# Designing a minibinder for an XRE family regulator

The target is an XRE family transcriptional regulator from Eubacterium, possibly just one domain of it. The site is a mostly helical stretch near the C-terminus, with both hydrophobic and charged side chains.

Target sequence: MDIRERIRLIRKDQGLKQKDFGEKLGVTDAAISRIESGQRGVTDQMKKSICTLFNINLEWLEHGTGDMYNRFSEEKRLGSYLGRIGSRKYPQLERIIMYYFNLSEEGQKVVDNFIDLIVKEEDQSK

Starting binder, an 82-residue miniprotein: DKMQKIINIADDVANAGLDGKDVDEIDLDLTDLDDSDVGLISIFAKIILIAESGGKISAQEALDYQKKQYRRLLKIVRELNQ

Predicted starting complex, target first:
Amino acid sequence: MDIRERIRLIRKDQGLKQKDFGEKLGVTDAAISRIESGQRGVTDQMKKSICTLFNINLEWLEHGTGDMYNRFSEEKRLGSYLGRIGSRKYPQLERIIMYYFNLSEEGQKVVDNFIDLIVKEEDQSK
Amino acid sequence: DKMQKIINIADDVANAGLDGKDVDEIDLDLTDLDDSDVGLISIFAKIILIAESGGKISAQEALDYQKKQYRRLLKIVRELNQ
Repeated sequence: MDIRERIRLIRKDQGLKQKDFGEKLGVTDAAISRIESGQRGVTDQMKKSICTLFNINLEWLEHGTGDMYNRFSEEKRLGSYLGRIGSRKYPQLERIIMYYFNLSEEGQKVVDNFIDLIVKEEDQSK
Repeated sequence: DKMQKIINIADDVANAGLDGKDVDEIDLDLTDLDDSDVGLISIFAKIILIAESGGKISAQEALDYQKKQYRRLLKIVRELNQ
């Protein structure tokens, strides 16, 4: 599976038509069709936009390694503490989320373990 | 609103960490918060501290600092809610 097939997979997993996918990325449906068919290359700017907008793991997008989505979407981690609707209301929260995704794998693991510790503490205090 | 208060406190705690201070050394309004709010504050502060340290503080050092502050904040919040 190459990058163009992975981009198609992202679009389909999001339930989006090429037009709607293009709108979110600031390009036309024709541009999306050309990318998915291999008639147009995928720029670094496009990769960054896809990863930011859909929470896609860059390593998975570029090389097919690891999980499709970043660990931010995992149920018991940062996502479960942020709730479903709060992040877009608070621009500073988006900055914190981007900080987390820019941490090293070791740094993210340390934060994830800290989240697990806090969740266990809250459960035991019930 | 509460989320903005949580974010502001997290930023203050992270700045205290950059300055080598404990949360007891800064003025924080911890009223109307519960245990989960303290958890969010601590998670956000840890992420900010690591990101803004410019490589001066390792993830492990930030973890050790934040565990200490989390316990202090939790104690204060629980005392305020009694």

Every structure and outcome here comes from a prediction model, not from measurement. Each mutant is built on the baseline, the best design so far, and compared with it. Replacements are always in the binder, and the residues they touch belong to the target.

## 1. Ala51Ser and Ala59Leu

Ala51 sits in helix 2 and Ala59 in helix 3, with no assignable contacts because the starting binder cannot be placed reliably. Do Ala51Ser and Ala59Leu enhance predicted binding?

Yes, it is predicted to improve, and this mutant becomes the baseline. Ser51 rests on the target's Tyr99, and Leu59 on Glu106, Gly107 and Val110. Leucine may fill the hollow beside the glycine, though neither replacement can be credited alone.

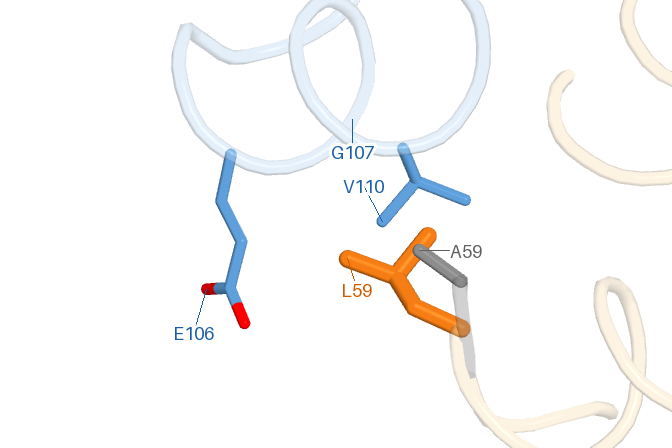
Ala59Leu beside the target's Glu106, Gly107 and Val110, with the old side chain gray, the new one orange and target residues blue. These views use one predicted model apiece and draw its polar contacts as dashes; the text follows the consensus of the predictions, so the two can differ.

## 2. Gly39Leu and Arg78Gln

Gly39 in helix 2 grazes the target's Ile118 and Glu122, while Arg78 in helix 3 forms a salt bridge with Glu121. Does a mutant with Gly39Leu and Arg78Gln outperform the baseline in modelled binding?

No, it underperforms badly and is dropped. No reliable pose remains. Leucine may crowd a close approach and glutamine cannot keep the charge pair, but their effects are not separated.

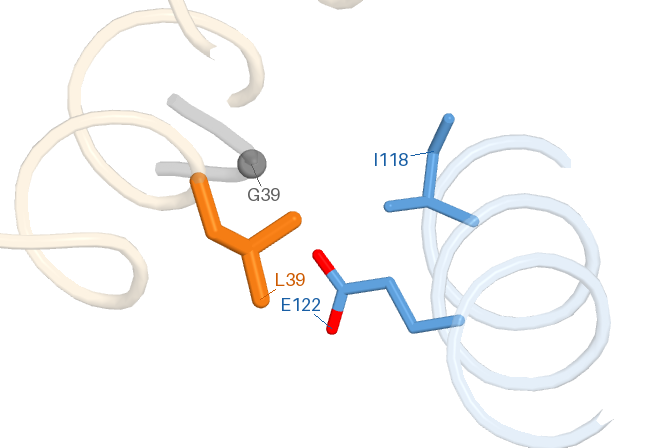
Gly39Leu with the target's Ile118 and Glu122.

## 3. Ile47Trp

Ile47 in helix 2 nestles among the target's Leu78, Ile96, Tyr99, Tyr100 and Val111. Is predicted binding tighter or looser after Ile47Trp?

Far looser in the model, so isoleucine stays. The binder loses its defined placement, probably because tryptophan's rigid double ring is too large for this hydrophobic pocket.

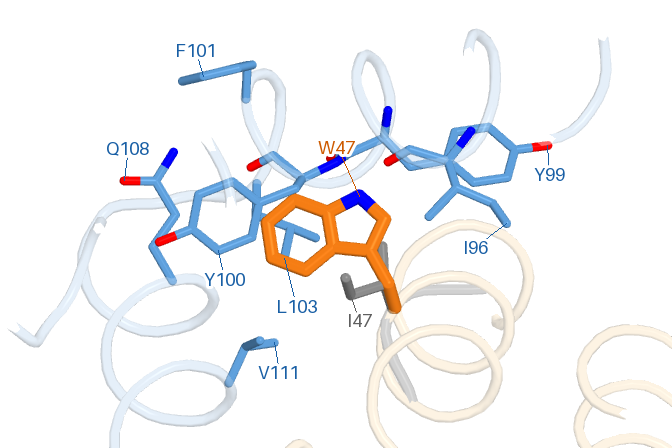
Ile47Trp laid onto the earlier design's pose, with target residues including Ile96, Tyr99, Tyr100 and Val111.

## 4. Gly39Ser and Ser51Met

In helix 2, Gly39 brushes the target's Ile118 and Glu122, and Ser51 lies against Tyr99. Do Gly39Ser and Ser51Met affect how the binder is expected to bind?

They seem to: predicted binding weakens sharply, and the baseline stands. The model finds no dependable pose. Both replacements add bulk close to the target, so either could prevent the helix from seating.

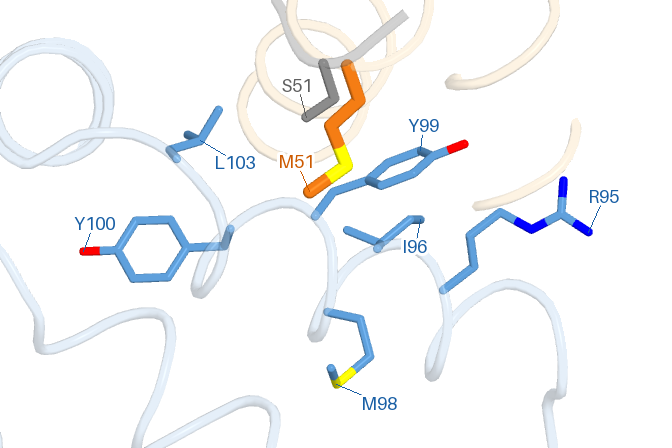
Ser51Met laid onto the earlier design's pose, with target residues including Arg95, Ile96 and Tyr99.

## 5. Leu59Phe and Gln66Met

In helix 3, Leu59 covers the target's Glu106, Gly107 and Val110, and Gln66 leans on Phe114. With Leu59Phe and Gln66Met, is the mutant predicted to bind less or more avidly?

Much less avidly, by prediction, and neither is kept. The pose becomes uncertain. A phenyl ring may not fit where leucine does, although methionine could also be responsible.

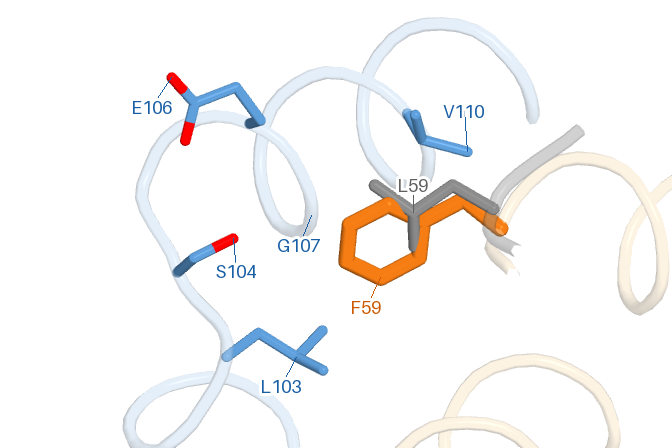
Leu59Phe near the target's Leu103, Glu106, Gly107 and Val110.

## 6. Ile7Leu

Ile7 in helix 1 contacts the target's Gln92 and Leu93. Is modelled binding enhanced by Ile7Leu?

Yes, enhanced in the model, making this the new baseline. Leu7 keeps those contacts and also reaches Tyr90, while the binder's Glu52 gains a salt bridge with Arg95. Leucine branches farther from the backbone, which may suit this patch better.

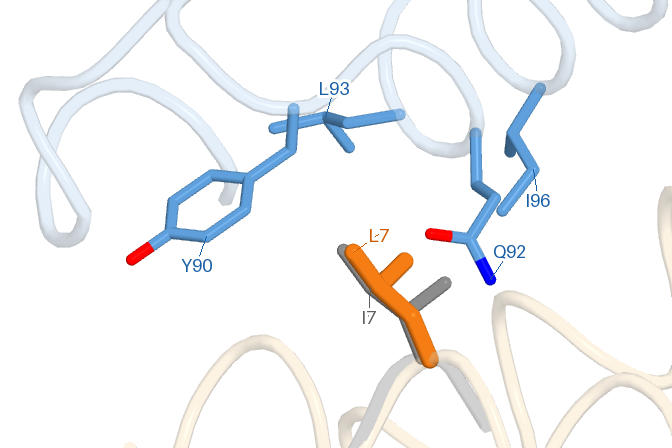
Ile7Leu with the target's Tyr90, Gln92, Leu93 and Ile96.

## 7. Lys67Trp

Lys67 in helix 3 lies across the target's Phe114 and Leu117. Is it fair to say that Lys67Trp beats the baseline in predicted binding?

It is; the mutant is predicted to do better and is carried forward. Trp67 touches the same residues, and its broad ring probably covers them better than a charged chain. The binder's Arg71 gains a salt bridge with Glu121, and its Arg78 a hydrogen bond to Ser125. Its Glu52 loses the bridge to Arg95, and its Tyr70 leaves Leu117.

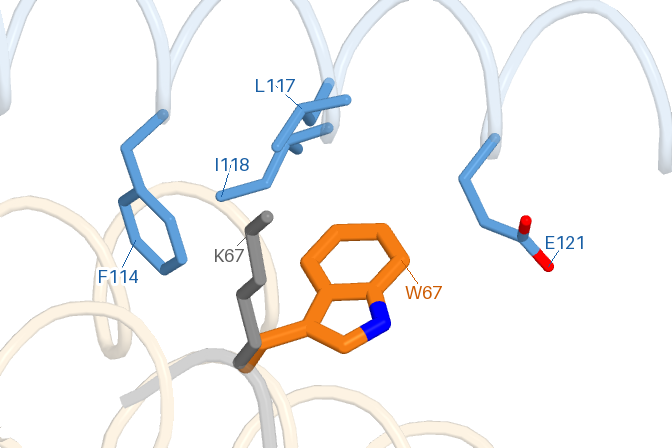
Lys67Trp with the target's Phe114, Leu117, Ile118 and Glu121.

## 8. Gly54Lys

Gly54 lies in a binder loop, without lasting target contact. Should we expect tighter or looser binding after Gly54Lys?

Neither, really: predicted binding is similar, and glycine stays. Lysine finds no stable partner either, presumably remaining in solvent.

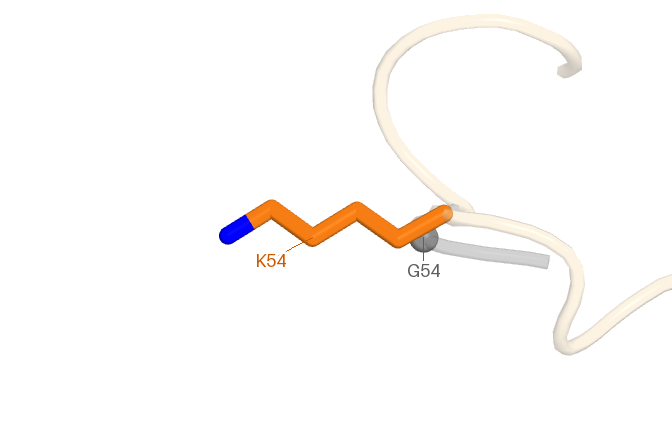
Gly54Lys, with no target residue near enough to draw.

## 9. Asn8Gln and Ile47Val

Asn8 in helix 1 hydrogen-bonds to the target's Gln92, and Ile47 in helix 2 sits among Ile96, Tyr99, Tyr100 and Val111. Do Asn8Gln and Ile47Val change predicted binding?

They appear to: it weakens in the model, so both are discarded. Gln8 only skims Gln92, and the binder's Leu7 trades packing on that residue for a backbone hydrogen bond. Val47 keeps the same neighbours but may fill the pocket less completely. Either replacement could explain the decline.

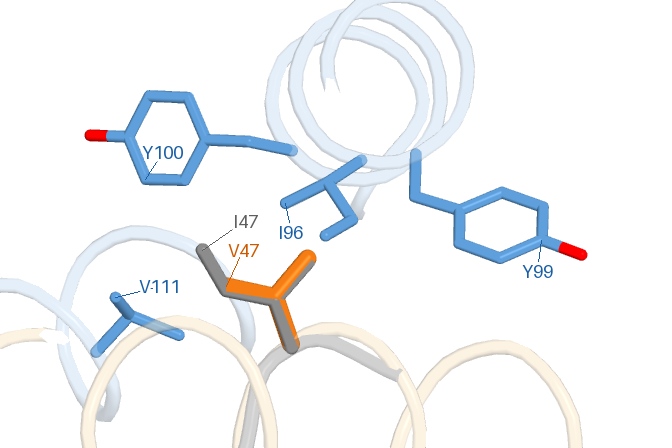
Ile47Val among the target's Ile96, Tyr99, Tyr100 and Val111.

## 10. Ile48Thr

Ile48 in helix 2 rests against the target's Ile96 and Tyr99. Would the Ile48Thr mutant be expected to bind less or more avidly?

About equally avidly in the prediction, so the baseline holds. Thr48 hardly reaches those residues, while the binder's Asp11 gains a hydrogen bond to Gln92. That may compensate, or the lost packing may matter little.

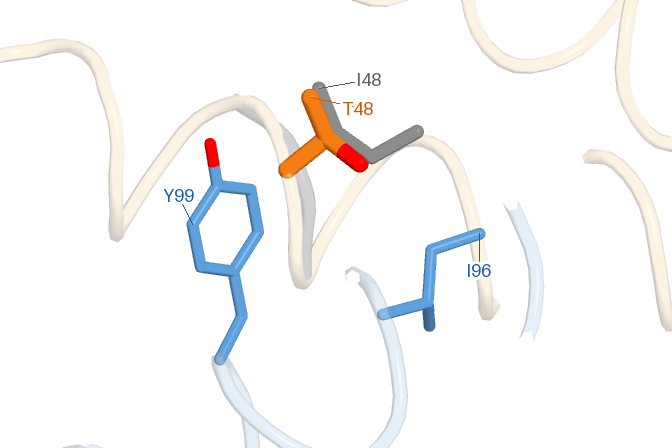
Ile48Thr with the target's Ile96 and Tyr99.

## 11. Lys46Leu and Ile50Leu

In helix 2, Lys46 touches the target's Val110 and Phe114, and Ile50 touches Leu103. Do Lys46Leu and Ile50Leu enhance computed binding?

Yes, the prediction improves, and both join the baseline. Leu46 meets Val111 and Phe114, Leu50 stays on Leu103, and the binder's Leu63 gains contact with Val110. Removing a charge from hydrophobic surroundings plausibly helps, but the replacements are tested only together.

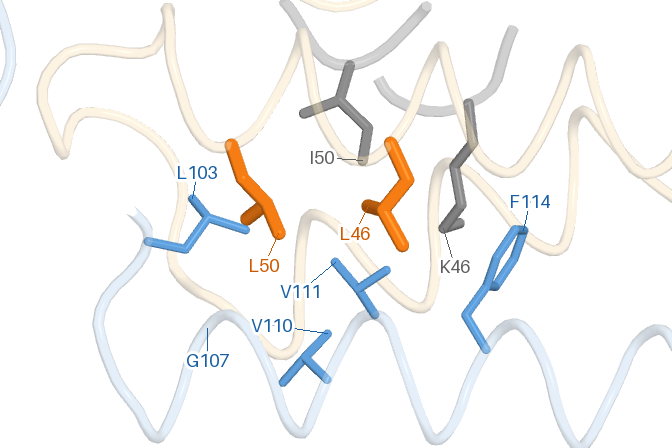
Lys46Leu and Ile50Leu with the target's Leu103, Val110, Val111 and Phe114.

## 12. Leu63Lys

Leu63 in helix 3 contacts the target's Val110 and Phe114. Does Leu63Lys outperform the baseline in predicted binding?

No, the predictions are on par, and leucine remains. Lys63 keeps Val110 but loses Phe114, and the binder's Asp11 loses its salt bridge with Arg95. The contacts do not explain why these losses cost so little.

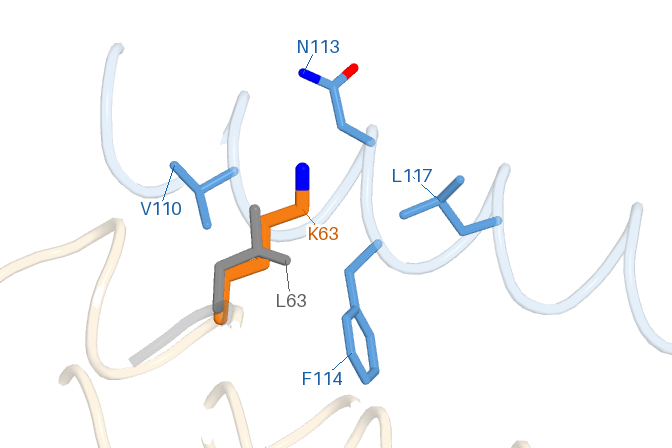
Leu63Lys with the target's Val110, Asn113, Phe114 and Leu117.

## 13. Gly55Ser

Gly55, in the binder loop between helices 2 and 3, has no persistent target contact. Is modelled binding tighter or looser after Gly55Ser?

Neither: it is predicted to be much the same, and serine is not adopted. Ser55 also makes no lasting contact, suggesting that this position contributes little to the interface.

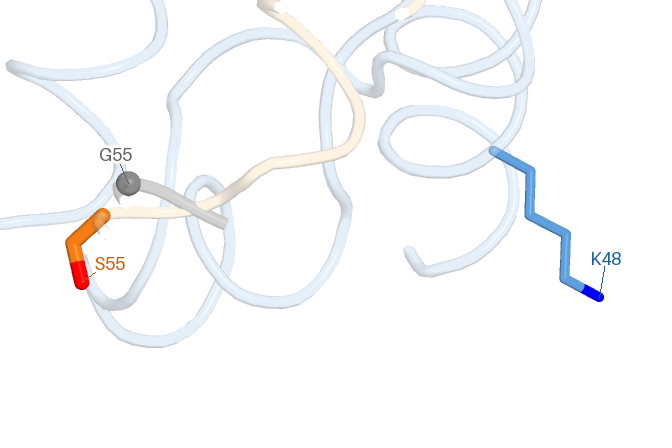
Gly55Ser with the target's Lys48.

## 14. Tyr70Gly

Tyr70 in helix 3 lies against the target's Ile118 and Glu121. Does Tyr70Gly affect computed binding?

It seems to: predicted binding weakens, so tyrosine stays. Gly70 loses these contacts, although the binder's Trp67 now reaches Glu121. Removing the ring probably uncovers hydrophobic surface, and glycine may also destabilize the helix.

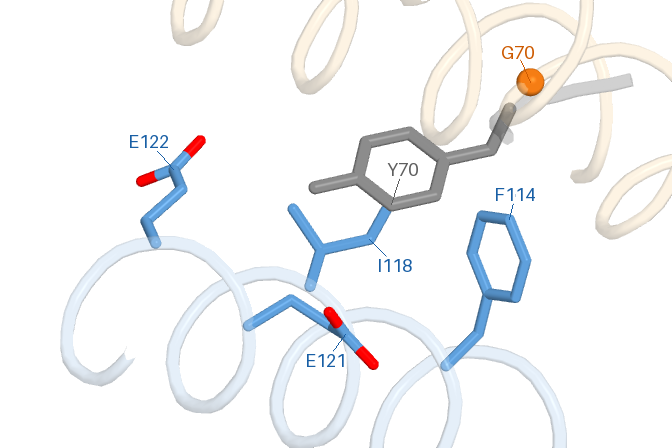
Tyr70Gly with the target's Phe114, Ile118, Glu121 and Glu122.

## 15. Asp1Glu and Ile47Met

Asp1, at the binder's N-terminus, touches and hydrogen-bonds to the target's Tyr90. Ile47 in helix 2 occupies the pocket of Ile96, Tyr99, Tyr100 and Val111. With Asp1Glu and Ile47Met, is predicted binding less or more avid?

Far less avid in the model, and the mutant is set aside. Glu1 loses Tyr90, while Met47 extends to the target's Leu78 and Leu103. The binder's Leu7 loses Tyr90 and Leu93, and its Phe44 loses Leu93. Either replacement might have loosened this end of the interface.

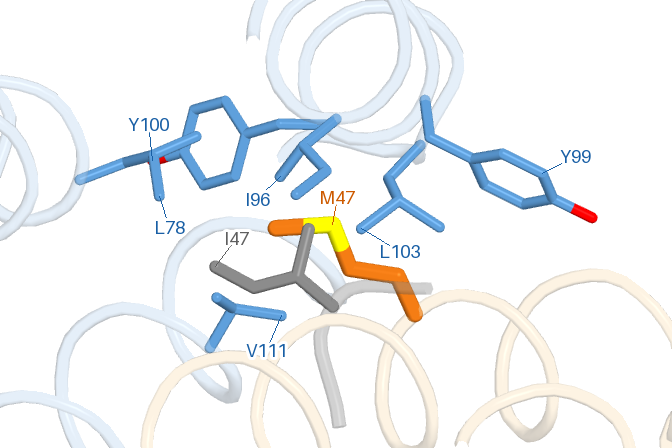
Ile47Met among the target's Leu78, Ile96, Tyr99, Tyr100, Leu103 and Val111.

## 16. Asp11Glu

Asp11 in helix 1 forms a salt bridge with the target's Arg95. Is predicted binding enhanced by Asp11Glu?

No, it is essentially unaltered in the model, and aspartate is retained. Glu11 makes the same bridge, probably because the flexible arginine accommodates either length.

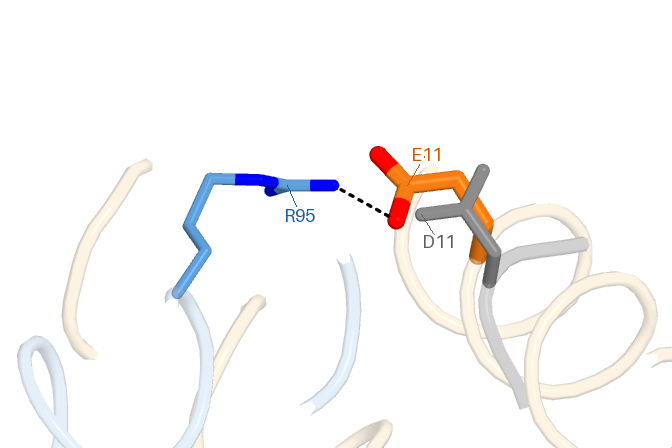
Asp11Glu with the target's Arg95.

## 17. Leu7Arg

Leu7 in helix 1 sits against the target's Tyr90, Gln92 and Leu93. Can we say that Leu7Arg surpasses the baseline in modelled binding?

No, it is predicted to underperform, so leucine stays. Arg7 hydrogen-bonds to the backbone of Gln92 and touches Ile96, but approaches the like-charged Arg95. The binder's Asp1 loses Tyr90 and its Gln4 loses a hydrogen bond to Gln92. Repulsion and lost contacts probably outweigh new packing by its Met3 on Gln92 and its Leu40 on Ile85.

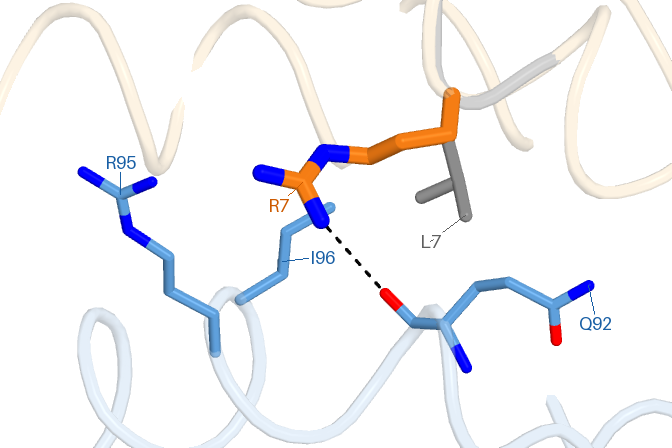
Leu7Arg with the target's Gln92, Arg95 and Ile96, the old binder laid onto the new pose.

## 18. Arg78Val

Arg78 in helix 3 hydrogen-bonds to the target's Ser125. Is binding predicted to be tighter or looser after Arg78Val?

Neither, really: the prediction hardly moves, and arginine stays. Val78 has no lasting target contact, so this peripheral hydrogen bond appears dispensable.

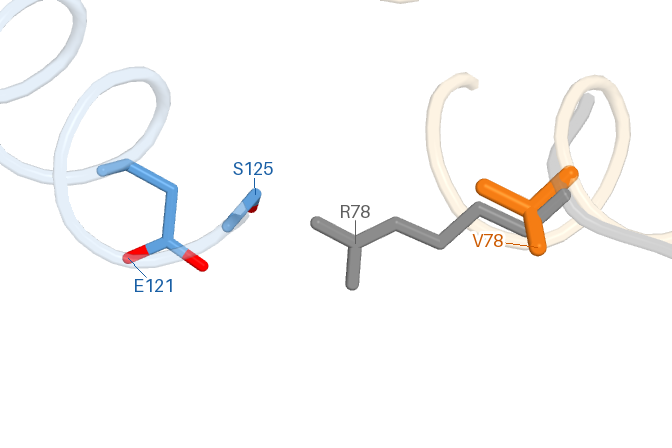
Arg78Val with the target's Glu121 and Ser125.

## What the predictions favor

The best design is mutant 11, which carries Ile7Leu, Lys46Leu, Ile50Leu, Ala51Ser, Ala59Leu and Lys67Trp. Its predicted binding is far better than the starting binder's, and its interface is modelled confidently.

Final sequence: DKMQKILNIADDVANAGLDGKDVDEIDLDLTDLDDSDVGLISIFALIILLSESGGKISLQEALDYQWKQYRRLLKIVRELNQ

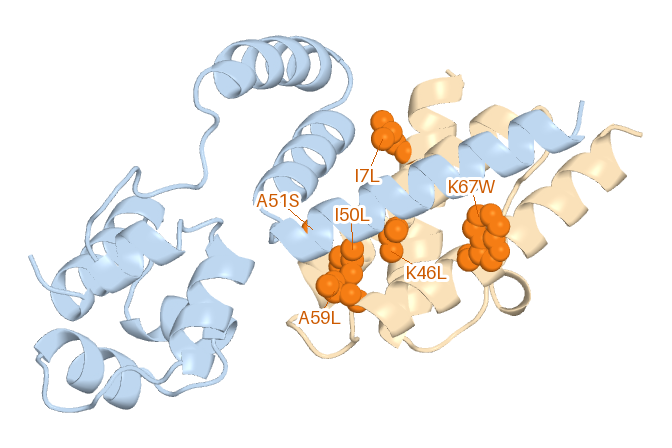
The final complex, with the target pale blue, the binder pale orange and side chains that differ from the start as orange spheres.

The predictions favor a well-fitted hydrophobic core on binder helix 2. Ile47 fills the pocket formed by the target's Ile96, Tyr99, Tyr100 and Val111, flanked by the binder's Ile43, Phe44, Leu46 and Leu50. On helix 3, they favor leucine at 59 over the target's Gly107 and Val110, tryptophan at 67 on Phe114 and Leu117, and tyrosine at 70 on Ile118. On helix 1, they favor leucine at 7 against the target's Tyr90 and Leu93.

Polar contacts border this core. The binder's Asp1 bonds to Tyr90, its Gln4 and Asn8 to Gln92, and its Arg71 to Glu121, while either acidic residue at 11 pairs with Arg95. Binder positions 48, 54, 55, 63 and 78 tolerate the replacements tried alone.

The predictions argue against tryptophan at binder position 47, arginine at 7 and glycine at 70. On the weaker evidence of paired replacements, they also discourage valine or methionine at 47 and side chains larger than those of Gly39, Ser51 and Leu59.